# Mutating a minibinder against a META domain-containing protein from Bacteroidota bacterium

Target sequence: MKKYLTIIISAFILSSNAQPVLKDVTWVLLKIEDKAAKTCLTISHDHSVLLFEDSTYAGYGCDAFSGRYKINGNKINFIGGMSITNAGCSNPEDYTAEDYIMKNFIQLEYKIVDDNLILNKDDNVIFTFVKRAKKKKGNKHNKHNK

Starting minibinder: SLAEIFKENGFSFRDPKLELDENGVYRLTIIVPADDPEKVMFLFAKVLRELNFDSAYLSEPMTDPDTGELVAELSFFWRKKTEDDN

Co-folded model of the target and the binder:
């Protein structure tokens, strides 16, 4: 009896990633590691976000951007259907982060560990996002950066 | 210019088309090889910023029915800006 249950559980585990849902979560960019450049850009604010829906993604940092994505196993593909604004921002940190996104959001490995989304380009450029805790909209004074 | 950026990066484009819609928005569309998606994405971002377009769109890759080549469309959008003319 236990042997049959174990086999069923193992088969289920092998056929499922059994991980938190990527979609309908606001992911806040925490840091970007670049192994070739030997740098780690840590984001000092919580405005740089990424959101996934069924087949589309949207993000905001320096500019607003959106497009389509596809999941294949542990891979996420961002190529095709991408739109982006050029509102411009004066914060060098945010401009640098967006530049990494534009250059590397093509095909990445993804995984979700605890409340972190990890996007990995060839073990070289690694994006770490954290799930946003719910905040009361409109109860805070606006987070205006001037 | 767009041609200079592509030349400097060893990349080509073809079939530029300029349109103006009824809302006063210009759209420049070009066709680029899409066999190197990292290069396409790099040039897409670089053109958007260096030529200061208001927004941009990159299509999904597709096979050109005439050449069999894998290609993508890049579109760049802007409005007439009288405030910036000084």
């Amino acid at each position: 009896m236990k042997k049959y249950l174990t086999i069923i559980i193992s088969a289920f585990i092998l056929s499922s990633n059994a991980q938190p849902v990527l979609k309908d979560v606001t992911w806040v960019l925490l840091k970007i590691e670049d192994k070739a450049a030997k740098t780690c850009l840590t984001i000092s604010h919580d405005h740089s976000v990424l959101l996934f829906e069924d087949s589309t993604y949207a993000g905001y940092g320096c500019d607003a951007f959106s497009g389509r994505y596809k999941i294949n196993g542990n891979k996420i593909n961002f190529i095709g259907g991408m739109s982006i604004t050029n509102a411009g921002c004066s914060n060098p940190e945010d401009y640098t982060a967006e530049d990494y996104i534009m250059k590397n959001f093509i095909q990445l490995e993804y995984k979700i560990v605890d409340d972190n989304l990890i996007l990995n380009k060839d073990d070289n450029v690694i994006f770490t996002f954290v799930k946003r805790a719910k905040k009361k909209k409109g109860n805070k004074h606006n987070k205006h950066n001037k | 210019s767009l041609a200079e950026i592509f030349k400097e990066n060893g990349f080509s484009f073809r079939d530029p088309k300029l349109e103006l819609d009824e809302n006063g928005v210009y759209r420049l569309t070009i066709i680029v090889p899409a066999d190197d998606p990292e290069k396409v994405m790099f040039l897409f971002a670089k053109v958007l910023r260096e030529l200061n377009f208001d927004s941009a769109y990159l299509s999904e890759p597709m096979t050109d029915p005439d050449t069999g080549e894998l290609v993508a469309e890049l579109s760049f959008f802007w409005r007439k800006k009288t405030e910036d003319d000084n």

All structures and binding outcomes here are computed predictions, with no affinity measurements behind them.

## Step 1: Arg49Lys

Arg49Lys, in the binder's second helix, is computed to be favorable and is carried forward. The arginine lies against target Tyr95 and forms salt bridges with Glu98 and Asp99. Lysine keeps the bridge to Glu98 but trades the other contacts for a bridge to target Asp63 and a hydrogen bond to Asn86. Either side chain brings positive charge to an acidic patch, so the gain may lie in the choice of partners.

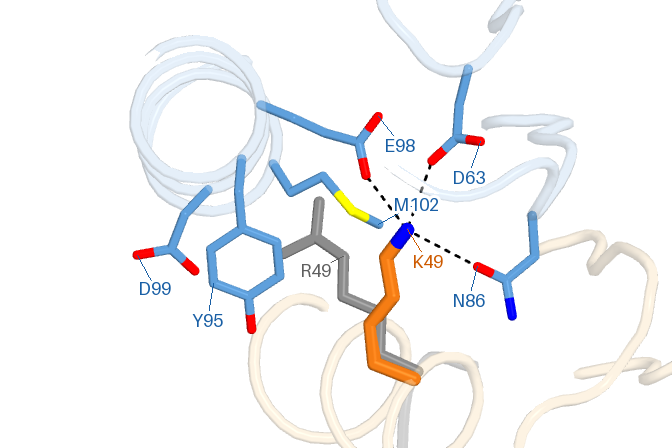
Arg49Lys near target Asp63, Asn86, Tyr95, Glu98 and Asp99, with the old side chain in gray, the new one in orange and target residues in blue. Dashes in these pictures mark polar contacts in a single prediction; the text goes by what most predictions agree on, which may be fewer bonds.

## Step 2: Phe53Leu/Leu58Asn

Phe53Leu/Leu58Asn gives a much poorer predicted binder and is dropped. Loop residue 53 keeps its backbone hydrogen bond to target Asn86, and strand residue 58 adds hydrogen bonds to the backbone of target Gly81 and Met82. However, binder Phe44 loses touch with Met82, and binder Asn52 with Asn86. Shrinking one hydrophobic side chain and making another polar may disturb packing more than the new bonds can repay.

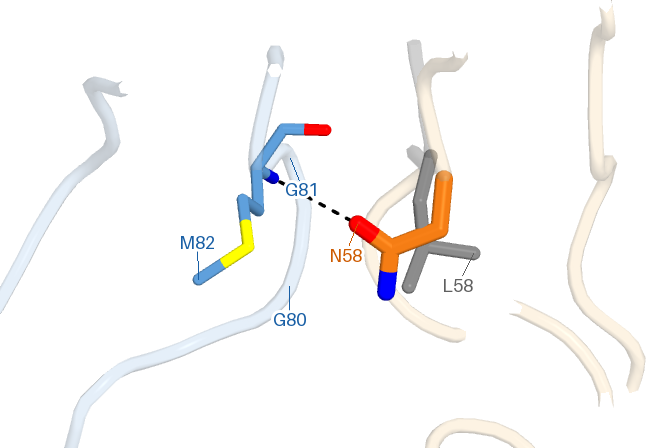
Leu58Asn beside target Gly80, Gly81 and Met82.

## Step 3: Ser59Asn

Ser59Asn is computed to be unfavorable and is not kept. The loop serine only grazes target Gly80 and Gly81, and asparagine grazes Gly81 alone. Binder Tyr57 gains contact with target Met82 and Ser83, while binder Phe44 loses Met82. These shifts do not clearly explain the result.

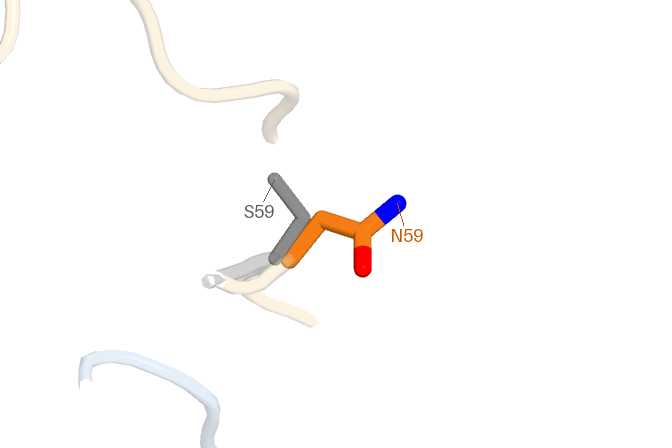
Ser59Asn, with no target residue near enough to be drawn.

## Step 4: Glu60Asp

With Glu60Asp, the design is a poorer predicted binder, so glutamate stays. The shorter loop side chain preserves the salt bridge to target Arg68 but rests against Gly80 instead of Ile79. Farther away, binder Pro37 loses target Ile106. Keeping the charge is not enough here, perhaps because the shorter reach shifts how the binder sits.

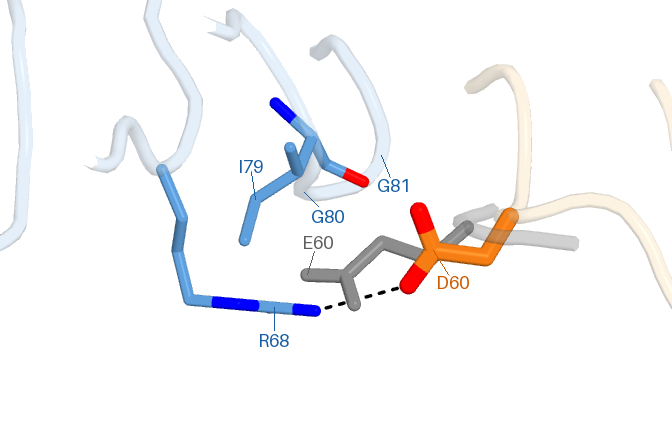
Glu60Asp with target Arg68, Ile79, Gly80 and Gly81.

## Step 5: Met41Arg/Glu60Arg

Met41Arg/Glu60Arg is computed to be strongly unfavorable and is discarded. The variant cannot be placed reliably on the target, so only the old contacts offer clues. Helix residue Met41 lies against target Met102, a nonpolar surface ill suited to a charge, and replacing Glu60 could turn attraction to target Arg68 into repulsion. Either mutation might be responsible.

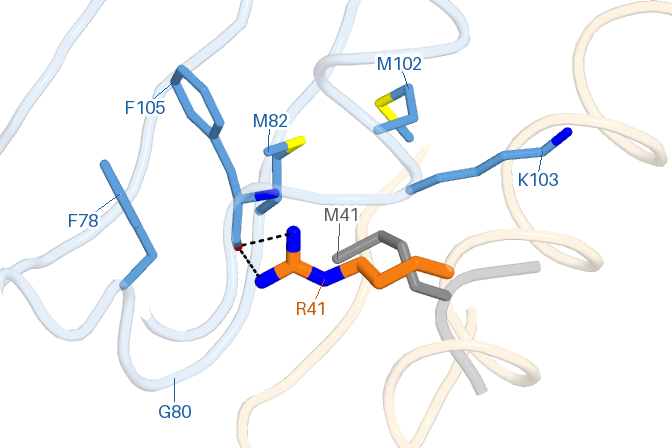
Met41Arg among target Phe78, Met82, Met102, Lys103 and Phe105.

## Step 6: Met41Phe

Met41Phe yields a far poorer predicted binder and is set aside. The ring touches target Ile106 in place of Met102, and binder Phe44 loses target Met82. Hydrophobicity alone does not satisfy this position, where a rigid ring probably fits less easily than a flexible, unbranched chain.

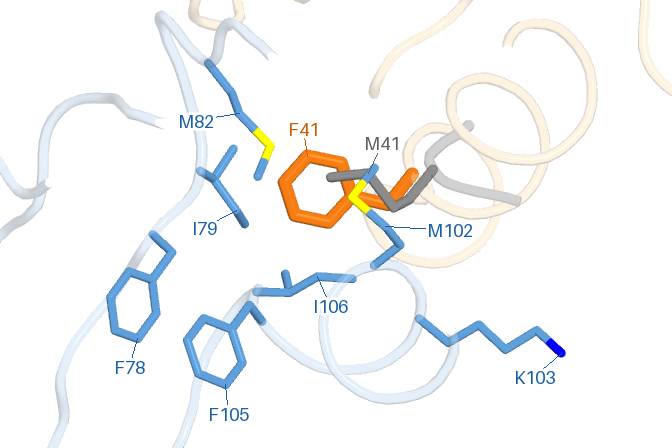
Met41Phe near target Phe78, Met82, Met102, Phe105 and Ile106.

## Step 7: Pro37Asn/Glu38Leu/Asp54Ile/Ala56Phe

Pro37Asn/Glu38Leu/Asp54Ile/Ala56Phe is computed to be very unfavorable and is dropped. No dependable complex emerges. In the best design so far, helix residues Pro37 and Glu38 contact target Ile106, with Glu38 also bridging to Lys121, while strand residues Asp54 and Ala56 pair with the backbone of target Asn86 and Ile84. Both regions change at once, so the cause cannot be singled out.

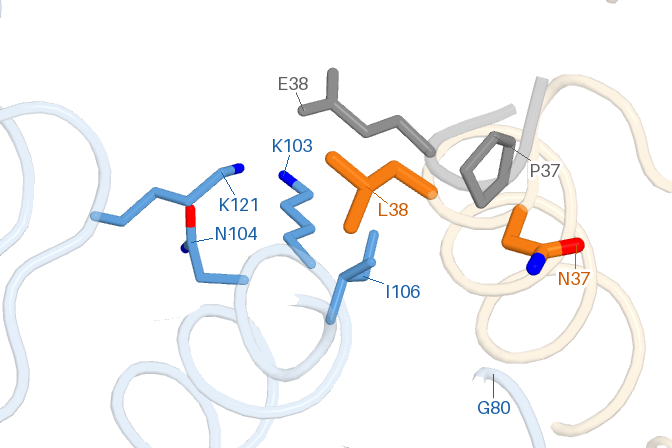
Glu38Leu and Pro37Asn, overlaid on the earlier design's pose, near target Lys103, Asn104, Ile106 and Lys121.

## Step 8: Phe44Tyr

Phe44Tyr makes a much poorer predicted binder, and phenylalanine is retained. From the second helix, Phe44 nestles among target Met82, Ile84 and Met102. Tyrosine adds only a hydroxyl, yet the binding arrangement becomes uncertain. The likely reason is that this nonpolar cluster offers the hydroxyl neither room nor a hydrogen-bond partner.

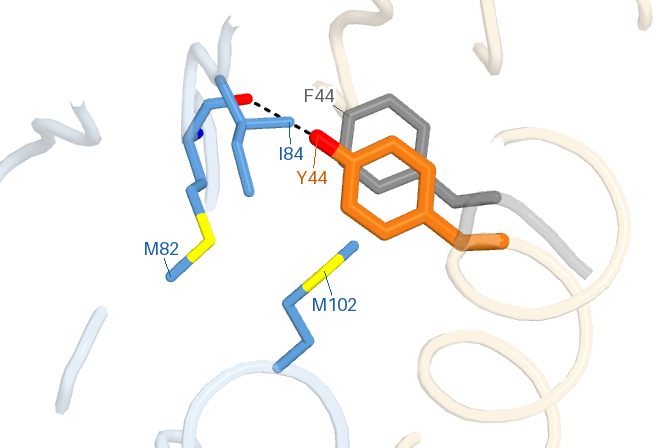
Phe44Tyr with target Met82, Ile84 and Met102.

## Step 9: Met41Lys/Ser55Pro

Computed to be strongly unfavorable, Met41Lys/Ser55Pro is not carried forward. It has no trustworthy pose. Lysine would put a charge where Met41 meets target Met102. Ser55 only brushes target Ile84, Thr85 and Asn86, but it lies in the binder strand that pairs with them, which proline could distort.

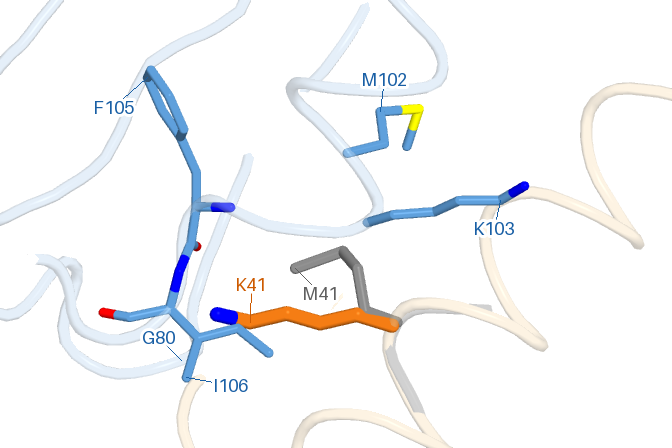
Met41Lys, superimposed on the earlier design's pose, near target Met102, Lys103, Phe105 and Ile106.

## Step 10: Lys49Met/Leu58Gln/Glu60Ala/Pro61Glu

Lys49Met/Leu58Gln/Glu60Ala/Pro61Glu produces a far poorer predicted binder and is abandoned. Its position on the target is unresolved. The mutations remove the charges that link Lys49 to target Asp63 and Glu98, and Glu60 to target Arg68. They also alter Leu58, which pairs with target Met82, and Pro61, at the interface's edge. The lost salt bridges are plausible contributors, though no mutation is isolated.

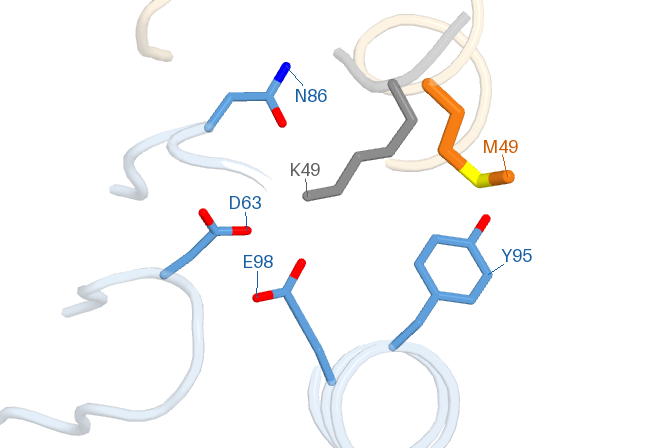
Lys49Met, placed in the earlier design's pose, with target Asp63, Asn86, Tyr95 and Glu98.

## Step 11: Glu38Gly/Met41Gln

Glu38Gly/Met41Gln is computed to be favorable, and the variant becomes the best design so far. Gln41 keeps the contact with target Met102, reaches Met82, and hydrogen-bonds to the backbone of Met102 and Phe105. Glutamine resembles methionine in length and flexibility, but ends in an amide that can serve exposed backbone groups.

Gly38 gives up packing against target Ile106 and the salt bridge to Lys121, but also removes a negative charge close to Asp122. Elsewhere, binder Phe42, Lys49 and Tyr57 gain target Asp99, Tyr95 and Met82 respectively, while binder Phe44 loses Met102. This step alone cannot divide the credit between the mutations.

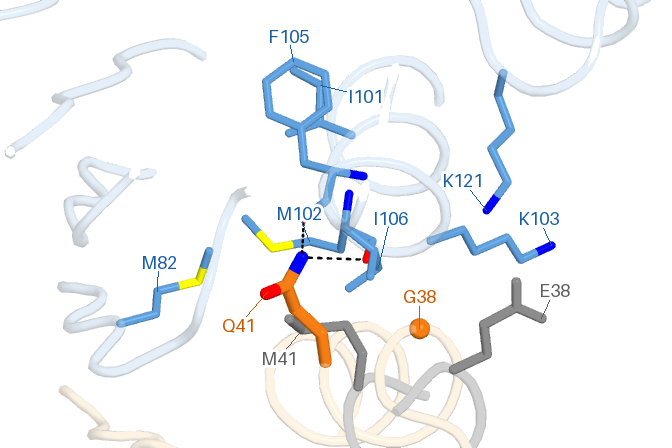
Met41Gln and Glu38Gly with target Met82, Met102, Lys103, Phe105, Ile106 and Lys121.

## Step 12: Glu73Lys

Glu73Lys is computed to be roughly neutral and is not adopted. Neither side chain at this position in the binder's fifth strand makes lasting contact with the target, which probably explains why even a charge reversal matters so little.

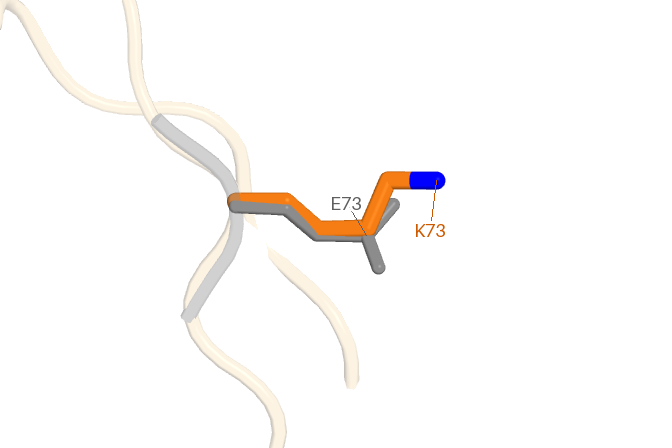
Glu73Lys, with no target residue within drawing range.

## Step 13: Thr63Ile

Thr63Ile gives about as good a predicted binder as the best design so far, which stays in place. This position in the binder's fourth strand has no consistent target contact before or after, so the added hydrophobic surface appears to go unused.

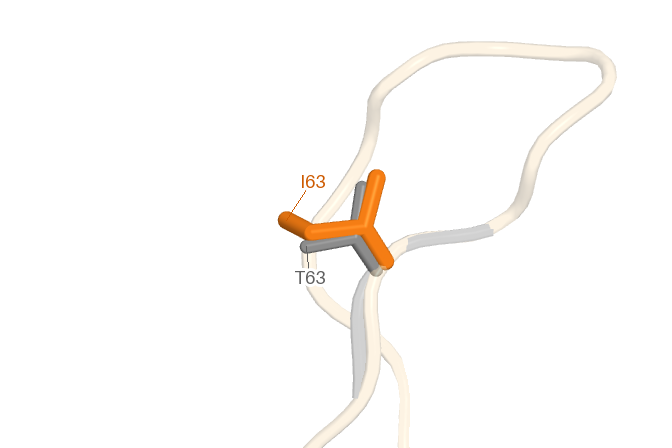
Thr63Ile, with no target residue close enough to show.

## Step 14: Phe11Leu/Lys49Arg/Ala72Ser/Phe76Tyr

Phe11Leu/Lys49Arg/Ala72Ser/Phe76Tyr is a better predicted binder, and all four mutations are carried forward. Only residue 49 steadily contacts the target. It stays against Tyr95 and exchanges Asp63 and Asn86 for salt bridges to Glu98 and Asp99. Binder Tyr57 loses target Gly81.

This reverses step 1, but does not show that arginine beats lysine. The surroundings have changed, and the mutations at loop position 11 and strand positions 72 and 76 could act through the binder's own fold.

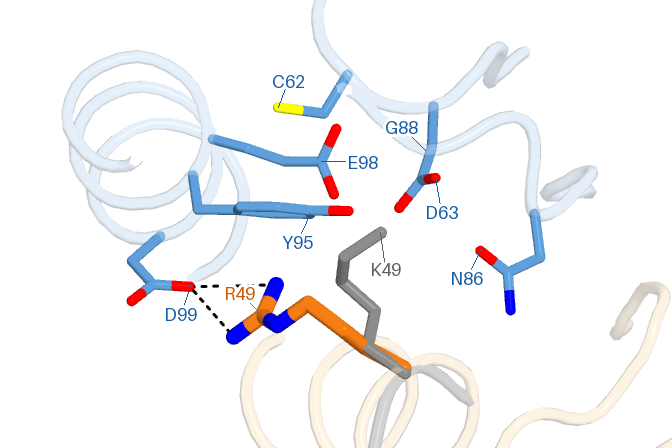
Lys49Arg among target Asp63, Asn86, Tyr95, Glu98 and Asp99.

## Step 15: Gln41Met

Gln41Met is computed to be unfavorable, so glutamine remains. Methionine still touches target Met82 and Met102, but loses Ile106 and the hydrogen bonds to the backbone of Met102 and Phe105. Because this reversal comes alone, it shows that glutamine itself helps in this design, probably through its amide.

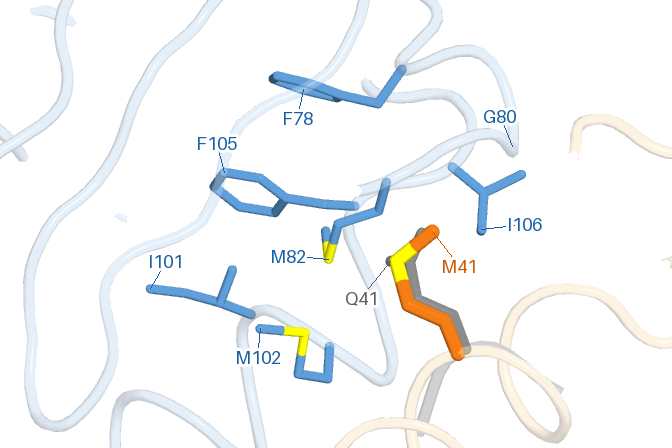
Gln41Met near target Met82, Met102, Phe105 and Ile106.

## Step 16: Phe42Asp/Leu48Thr/Arg49Leu/Asp54Asn

Phe42Asp/Leu48Thr/Arg49Leu/Asp54Asn is a much poorer predicted binder and is discarded. No reliable complex is obtained. Phe42 normally covers target Asp99, Met102 and Lys103, and Leu48 covers Ile84 and Asn86, so smaller polar replacements would likely weaken that packing. Leucine at 49 cannot bridge to target Glu98 and Asp99. Asp54Asn may be milder, since that residue binds target Asn86 through its backbone, but the effects cannot be separated.

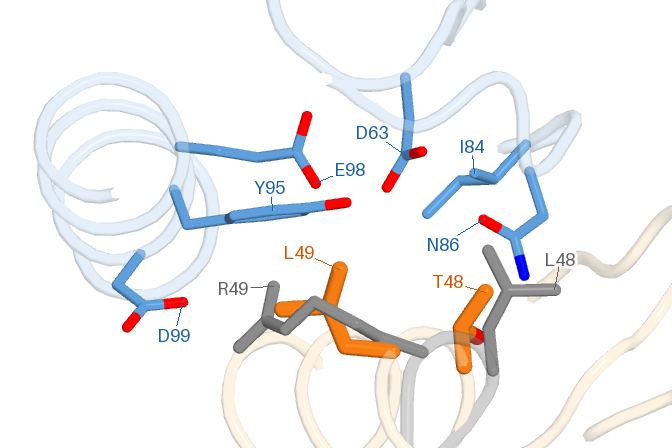
Arg49Leu and Leu48Thr, overlaid on the earlier design's pose, with target Ile84, Asn86, Tyr95, Glu98 and Asp99.

## Step 17: Gln41Glu/Asp54Thr

Gln41Glu/Asp54Thr is computed to be unfavorable and is not kept. Thr54 preserves the backbone pairing with target Asn86. Glu41 still touches target Met102 and Ile106, but loses Met82 and the hydrogen bonds to the target backbone. Glutamate has glutamine's shape but cannot donate hydrogen bonds to carbonyl oxygens, making it the likelier cause, although the threonine may contribute.

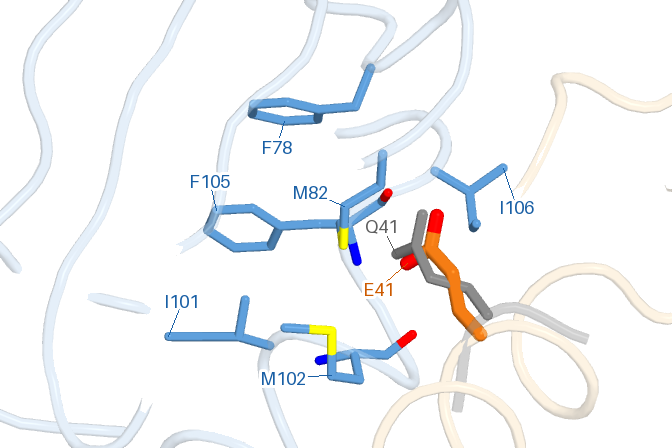
Gln41Glu beside target Met82, Met102, Phe105 and Ile106.

## Step 18: Pro37Ile/Gln41Thr/Asn52Thr/Glu60Arg

Pro37Ile/Gln41Thr/Asn52Thr/Glu60Arg results in a far poorer predicted binder and is dropped. Where it would sit is uncertain. Threonine at 41 is probably too short to reproduce glutamine's bonds to target Met102 and Phe105. The other mutations alter Pro37's contact with target Ile106, Asn52's slight contact with Asn86, and Glu60's contact with Gly80. Any of them may share the blame.

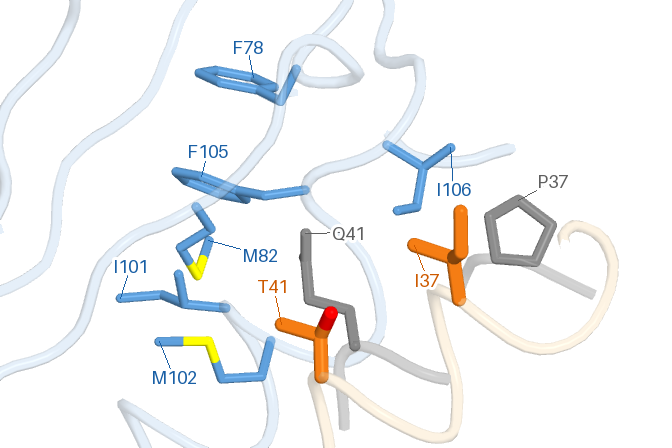
Gln41Thr and Pro37Ile, superimposed on the earlier design's pose, near target Met82, Met102, Phe105 and Ile106.

## Step 19: Tyr57Pro

Tyr57Pro is computed to be strongly unfavorable, and tyrosine stays. The variant cannot be positioned with confidence. Tyr57 lies against target Met82 and Ser83, between binder residues that pair with the target's backbone. Proline removes the ring, lacks a backbone NH and restricts the chain's angles, so it probably harms both the packing and the strand.

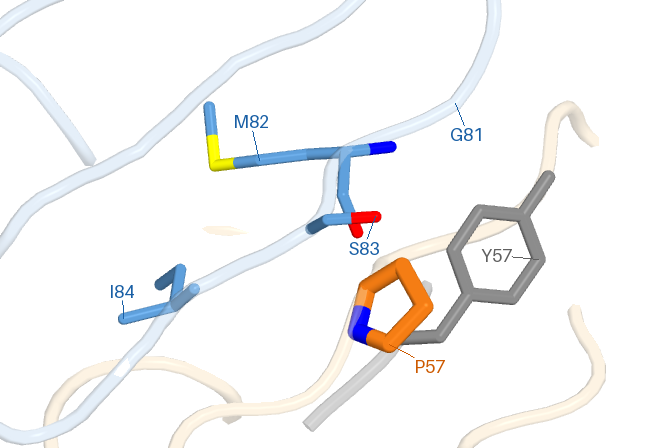
Tyr57Pro, placed in the earlier design's pose, along target Gly81, Met82, Ser83 and Ile84.

## The final design

The best design overall comes from step 14. It is a far better predicted binder than the start, with a confidently modelled interface. It carries Phe11Leu/Glu38Gly/Met41Gln/Ala72Ser/Phe76Tyr, and position 49 has returned to arginine.

Final sequence: SLAEIFKENGLSFRDPKLELDENGVYRLTIIVPADDPGKVQFLFAKVLRELNFDSAYLSEPMTDPDTGELVSELSYFWRKKTEDDN

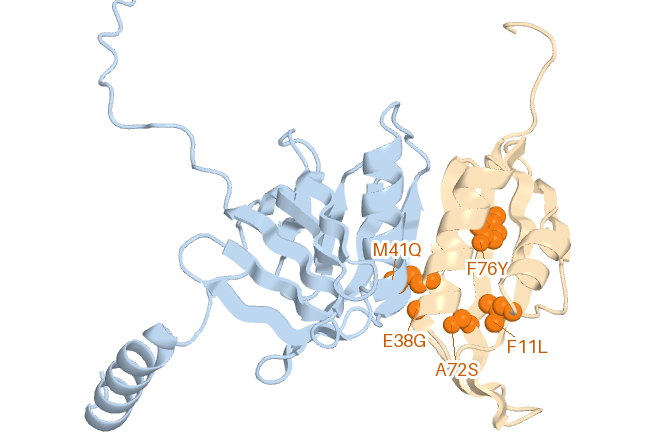
The whole final complex, with the target in pale blue, the binder in pale orange and the side chains that differ from the start as orange spheres.

## What this target wants from a binder

The predictions favor a binder that pairs a strand with the target's backbone and lays a helix alongside. Binder residues 54, 56 and 58 hydrogen-bond through their backbones to target Asn86, Ile84 and Met82, and Tyr57 adds packing against Met82 and Ser83. Proline in this strand is best avoided.

On the helix, the predictions favor nonpolar side chains over the target's hydrophobic surface: Phe44 and Leu48 around Met82 and Ile84, Phe42 and Ala45 against Met102, and Pro37 against Ile106. The evidence is clearest at binder position 44, where even an added hydroxyl is poorly tolerated.

Binder position 41 does best with glutamine, a neutral, flexible side chain that both packs and hydrogen-bonds to the backbone of target Met102 and Phe105. Methionine is poorer and phenylalanine much poorer. Variants with a charge or threonine there also fare worse, though always alongside other mutations.

Binder position 49 appears to need a positive charge, lysine or arginine, facing the acidic patch around target Glu98. At binder position 60, glutamate is preferred to aspartate, although its salt bridge to target Arg68 is absent from the final model. The substitutions tried at binder positions 63 and 73, away from the target, make little predicted difference.